Designing a minibinder for a PKD domain-containing protein

The target is a PKD domain-containing protein from Intrasporangiaceae.

Target sequence, possibly a single domain: MGQIQEAFRRLPFSKPTVKIEPKGNVTLVNLPTYYEATWPRDNGLEPGEVSAPVKLLSWSVEFKVDSHSYTFHYGDGTSSGPVEDAGGGYPDGSVKHTYAKPIDAAAVSVDSRLTGQFRVNGGEWVDIDTIADLQDEPVTTLQVREAKARLYTN

Starting binder: GIEEMIETFEEFLEELLEFVKGMGKKNKKEFRKEAKELFKKAYKAFKELSKEIKETEDPELKEEFKDLYEDMEVAFEYIKLYYRAFDR

Computed backbone of the complex, before any changes:
């Protein structure tokens, strides 16, 4: 069991990026910005996928990957999570944040935690009792602008 | 003068930001009508001001125009998001 759990945590997982609305990675102070964790299509394992078999001693072990939770970092010292929802876009997205001050380059990222199932030699799928806590998820740069309107002085 | 055009554009931007703040409460018909009017105003104001900015030698006015334009672009990105919420 411990060897299987350790093998799961060492799988070559993909890393999620953050999709931001409004498009163009620029937002305004005092308006809501929307965030969604997205998994790039690359060679890494992501939620919903099954691994190639891994040899552990004389056993052939396959892993099925599931999402567990996300924590969003907004680049202004605040964060949301852990939450199970990956977020979404305007207007119904569950992950949103309103900035109070302008920031030239806010470092936005999402930390993800994965869980899953395993099977031995093509047997039945069994829930794995561990969490893979991904590290070094990519940063998305967001500009936060403060719009100004001039007032006439009569 | 160019300063008067900048002030007019700033007044438009304030109107645009107020629209963005309130657009989530509008039905599809109200939103489309008002957004269309705002797009027309933005296009006219931008076109007039960009002609004058192209001809000015004052770098502070050019920078101020650039800042206002970028703020307007972000506001319109929000409006586009709301348009997509109505469309399939």
């Amino acid at each position: 069991m411990g060897q299987i759990q350790e093998a799961f945590r060492r799988l070559p997982f993909s890393k999620p990026t953050v999709k931001i609305e409004p498009k163009g990675n620029v937002t305004l102070v005092n308006l809501p910005t929307y965030y969604e964790a997205t998994w790039p299509r690359d060679n890494g394992l992501e939620p919903g996928e099954v691994s190639a078999p891994v040899k552990l001693l004389s056993w052939s072990v396959e892993f099925k990957v599931d999402s567990h939770s996300y924590t969003f970092h907004y680049g202004d010292g605040t964060s949301s999570g852990p939450v199970e929802d990956a977020g979404g876009g305007y207007p119904d997205g569950s992950v949103k944040h309103t900035y109070a001050k302008p920031i030239d380059a806010a470092a936005v990222s999402v930390d993800s935690r994965l869980t899953g199932q395993f099977r031995v030699n093509g047997g039945e799928w069994v829930d794995i009792d561990t969490i893979a806590d991904l590290q070094d998820e990519p940063v998305t740069t967001l500009q936060v602008r403060e719009a100004k309107a001039r007032l006439y002085t009569n | 003068g160019i300063e008067e055009m900048i002030e007019t554009f700033e007044e438009f931007l304030e109107e645009l930001l107020e629209f963005v703040k309130g657009m989530g409460k509008k039905n599809k018909k109200e939103f489309r009508k008002e957004a269309k009017e705002l797009f027309k105003k933005a296009y006219k104001a931008f076109k007039e001001l960009s002609k004058e900015i192209k001809e000015t030698e004052d770098p502070e006015l050019k920078e101020e125009f650039k800042d206002l334009y970028e703020d307007m672009e972000v506001a319109f990105e929000y409006i586009k998001l709301y348009y997509r919420a109505f469309d399939r």

All structures and binding effects here are computed, not measured.

Problem: The starting design is the baseline. What do E11A in its helix 1 and L81N in its helix 3 do?

Solution: They are predicted to impair binding. Binder Glu11 originally touches target Tyr152, and binder Leu81 meets target Glu21, Pro22 and Tyr90. The variant cannot be placed reliably, but polar asparagine may suit those rings poorly.

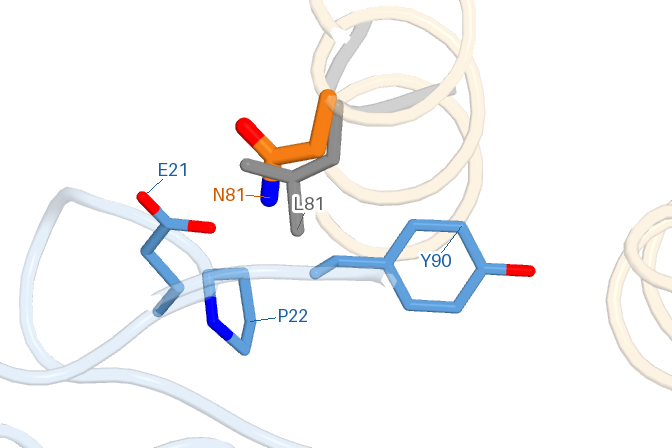
L81N near target Glu21, Pro22 and Tyr90, with the old side chain gray, the new one orange and target residues blue. These views use one predicted model apiece and draw its polar contacts as dashes; the text goes by what most predictions agree on, which may be fewer bonds.

Problem: How do E70Y and Y78W, both in helix 3, fare?

Solution: The predicted loss is large, with no dependable binding mode. Replacing binder Glu70 removes the charge that pairs with target Arg145. Binder Tyr78 rests against target Pro22 and Leu31 and hydrogen-bonds to Thr27 and the Pro32 backbone, a niche tryptophan may overfill.

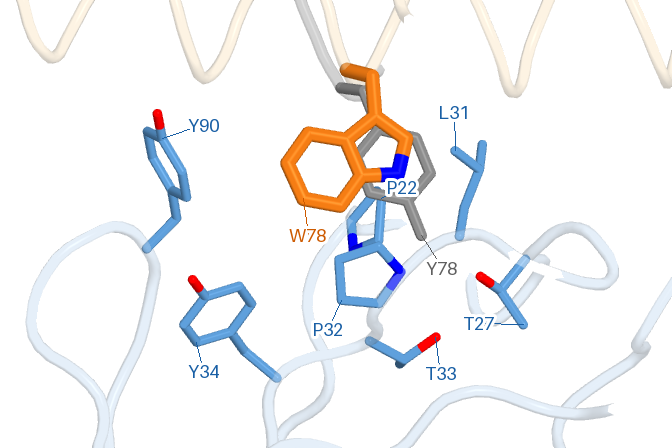
Y78W among target Pro22, Thr27, Leu31 and Pro32.

Problem: Does E11D alone matter?

Solution: Predicted binding is essentially unchanged, so the baseline stays. The shorter aspartate loses target Tyr152, while binder Leu61 picks it up, suggesting that the original contact is dispensable.

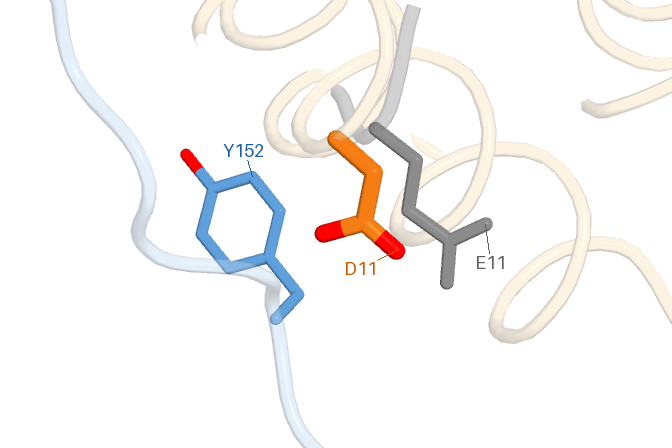
E11D beside target Tyr152.

Problem: What follows from E70D and L81I?

Solution: This pair is expected to hurt, and its placement is uncertain. Aspartate may reach target Arg145 less easily, or isoleucine's earlier branching may fit poorly against target Pro22 and Tyr90.

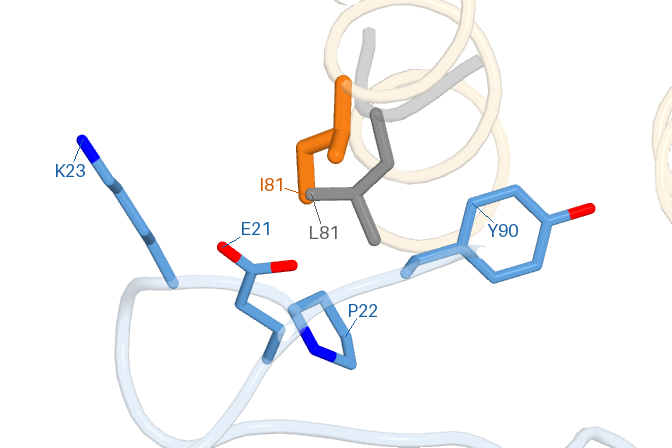
L81I with target Glu21, Pro22, Lys23 and Tyr90.

Problem: What happens with E14F and G24F in helix 1?

Solution: Predicted binding holds level, and neither is kept. Binder Phe14 retains target Ala149 and adds Leu151, while binder Phe24 leans on target Tyr90, which glycine only grazed. Extra contact need not bring a gain.

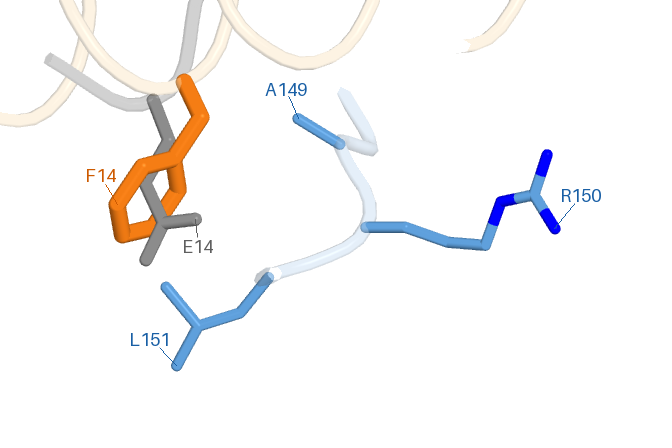
E14F near target Ala149, Arg150 and Leu151.

Problem: How does helix 3 take V74Y and L81Y?

Solution: The variant is a far poorer predicted binder, without a trustworthy orientation. Binder Val74 sits against the target strand at Val26, Thr27 and Leu28, where tyrosine may be too large, though either substitution could be responsible.

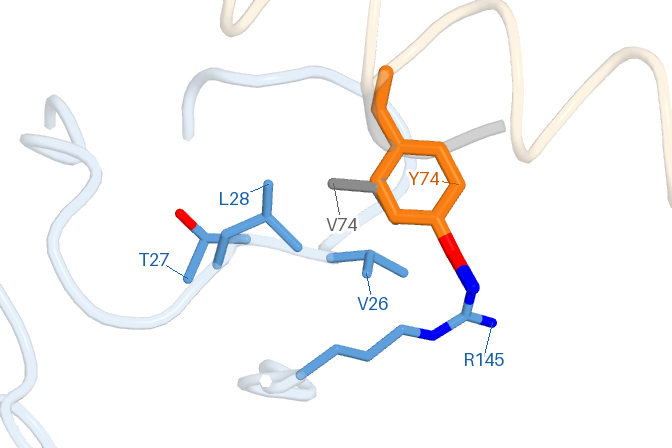
V74Y against target Val26, Thr27, Leu28 and Arg145.

Problem: What is the effect of Y78K and L81A?

Solution: They are predicted to impair binding severely. No reliable complex emerges, but losing an aromatic ring and most of a leucine plausibly strips the packing around target Pro22.

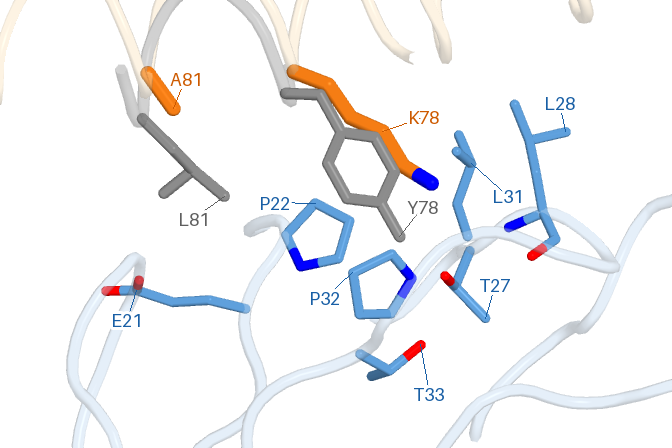
Y78K and L81A laid onto the earlier design's pose, near target Glu21, Pro22, Thr27 and Leu31.

Problem: What does E14L do by itself?

Solution: It makes little predicted difference and is set aside. Binder Leu14 trades target Ala149 for Leu151, again suggesting that a hydrophobic side chain here offers little.

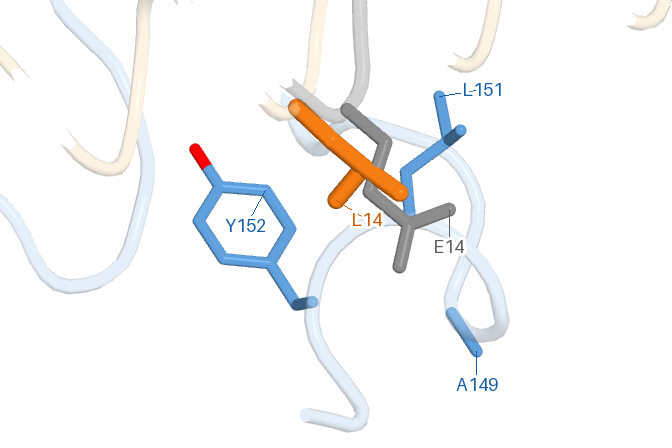
E14L beside target Ala149, Leu151 and Tyr152.

Problem: How do E14K and L81M compare with the baseline?

Solution: They bring a large predicted gain and become the baseline. Binder Lys14 has no steady target contact, while Met81 keeps target Glu21 and Tyr90 and exchanges Pro22 for Tyr34. Binder Tyr78 also gains target Leu28. Flexible, unbranched methionine may fit this surface better, though the step does not isolate it.

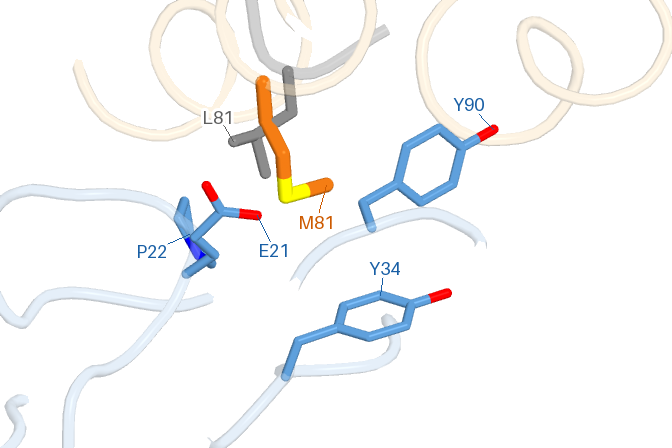
L81M among target Glu21, Pro22, Tyr34 and Tyr90.

Problem: What comes of G24E in helix 1?

Solution: It is expected to help and is carried forward. Glycine only brushed target Tyr90, and glutamate makes no lasting contact, so the contacts do not explain the result.

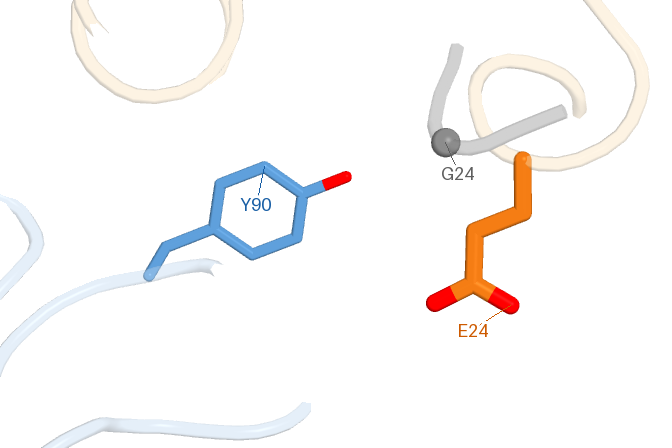
G24E near target Tyr90.

Problem: Do Y78F and Y82R in helix 3 change anything?

Solution: Predicted binding is about the same, and the baseline stands. Binder Phe78 loses the tyrosine's hydrogen bonds but stays against target Pro22, Thr27, Leu28 and Leu31, so the ring may matter more than the hydroxyl. Binder Arg82 preserves contact with target Tyr90.

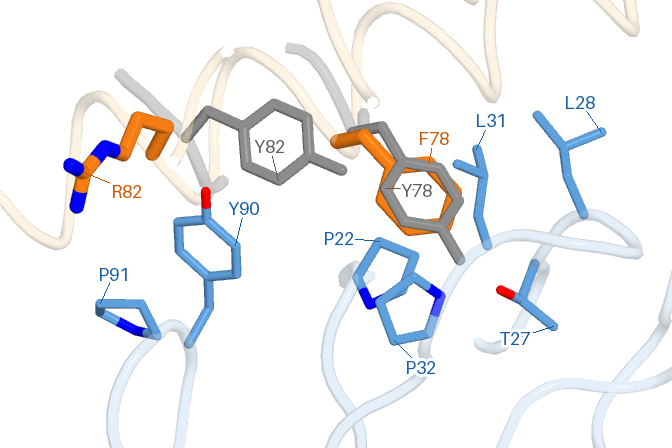
Y78F and Y82R with target Pro22, Thr27, Leu31 and Tyr90.

Problem: What about E10N in helix 1 with A85S in helix 3?

Solution: The result is a poorer predicted binder. Binder Asn10 keeps the hydrogen bond to target Arg150's backbone but lacks a complementary charge. Binder position 85, now polar, moves from target Tyr90 to Pro91, and binder Met81 loses target Tyr34. Any of these could contribute.

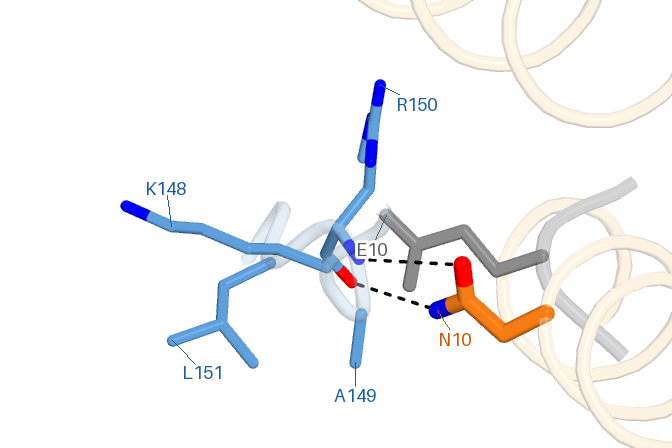
E10N near target Lys148, Ala149, Arg150 and Leu151.

Problem: Where do M72I and Y78R in helix 3 lead?

Solution: To a large predicted loss. Binder position 72 has no steady target contact either way. Binder Arg78 forms a salt bridge with target Glu21 but abandons Pro22, Thr27 and Leu28, and the binder shifts, losing contacts with target Ala147. The new charge pair apparently cannot replace the ring's packing.

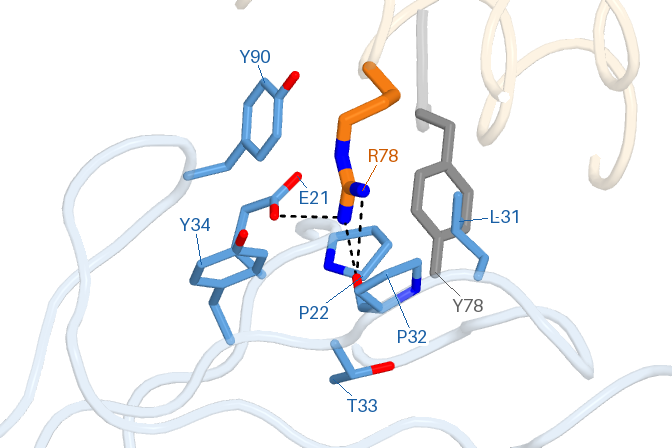
Y78R among target Glu21, Leu31, Pro32, Tyr34 and Tyr90.

Problem: How do K21Y in helix 1 and Y82K in helix 3 perform?

Solution: They are predicted to improve binding, and both join the baseline. Binder Lys21 had no stable partner, whereas Tyr21 hydrogen-bonds to the backbone of target Val29 and lies against Asn30 and Leu31. Binder Lys82 still touches target Tyr90, to which binder Glu24 now hydrogen-bonds. The new loop contact is a plausible cause, but the substitutions are not separated.

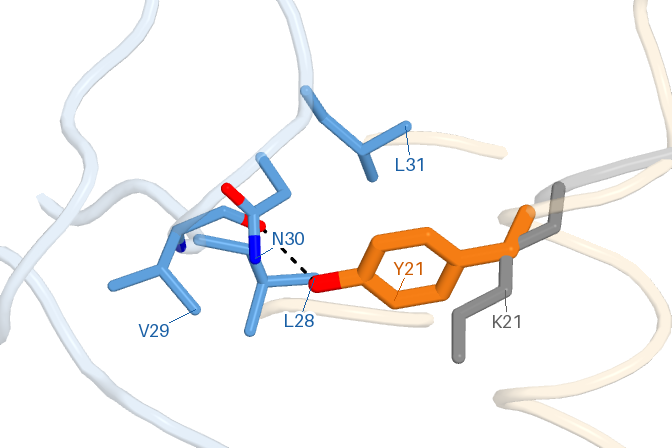
K21Y beside target Val29, Asn30 and Leu31.

Problem: What do L13A in helix 1 and Y69K in helix 3 do?

Solution: They leave predicted binding much as it was and are dropped. Neither original residue steadily engages the target, and afterward only binder Ala13 skims target Ala149.

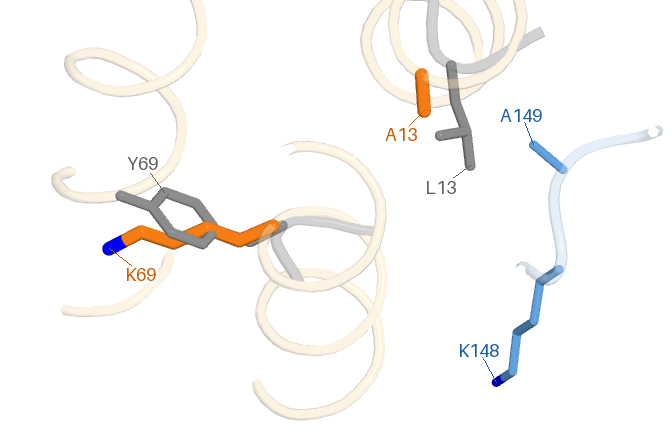
L13A and Y69K with target Lys148 and Ala149.

Problem: What results from pairing L68Y with Y78F in helix 3?

Solution: The prediction is neutral, so the baseline remains. Binder position 68 finds no steady target partner, and Phe78 again keeps the ring's packing without the hydrogen bonds.

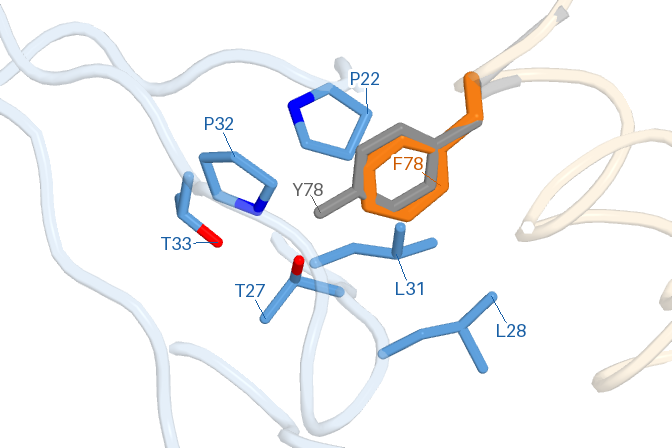
Y78F among target Pro22, Thr27, Leu28 and Leu31.

The best design carries E14K, K21Y, G24E, L81M and Y82K. It is a far better predicted binder than the start, with a confidently modelled interface.

Final sequence: GIEEMIETFEEFLKELLEFVYGMEKKNKKEFRKEAKELFKKAYKAFKELSKEIKETEDPELKEEFKDLYEDMEVAFEYIKMKYRAFDR

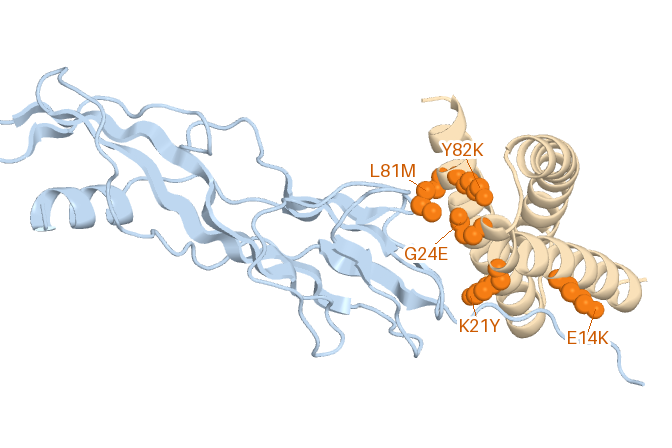
The final complex, with the target pale blue, the binder pale orange and side chains that differ from the start as orange spheres.

The predictions favor a nonpolar core on binder helix 3: compact Val74 against target residues 26 to 28, tyrosine or phenylalanine at 78 against target Pro22 and Leu31, and flexible Met81 by target Glu21 and Tyr90. Around it, they favor keeping binder Glu70 and Asp71 opposite target Arg145, and binder Glu10 opposite target Arg150. The preferred design also lays binder Tyr21 along the target loop from Val29 to Leu31 and surrounds target Tyr90 with binder Glu24, Lys82 and Ala85.

The predictions disfavor designs with a positive charge or tryptophan at binder position 78, tyrosine at 74, replacements for Glu10 or Glu70, serine at 85, or asparagine, isoleucine, tyrosine or alanine at 81. These cautions all come from paired substitutions, so the cost of each alone is uncertain.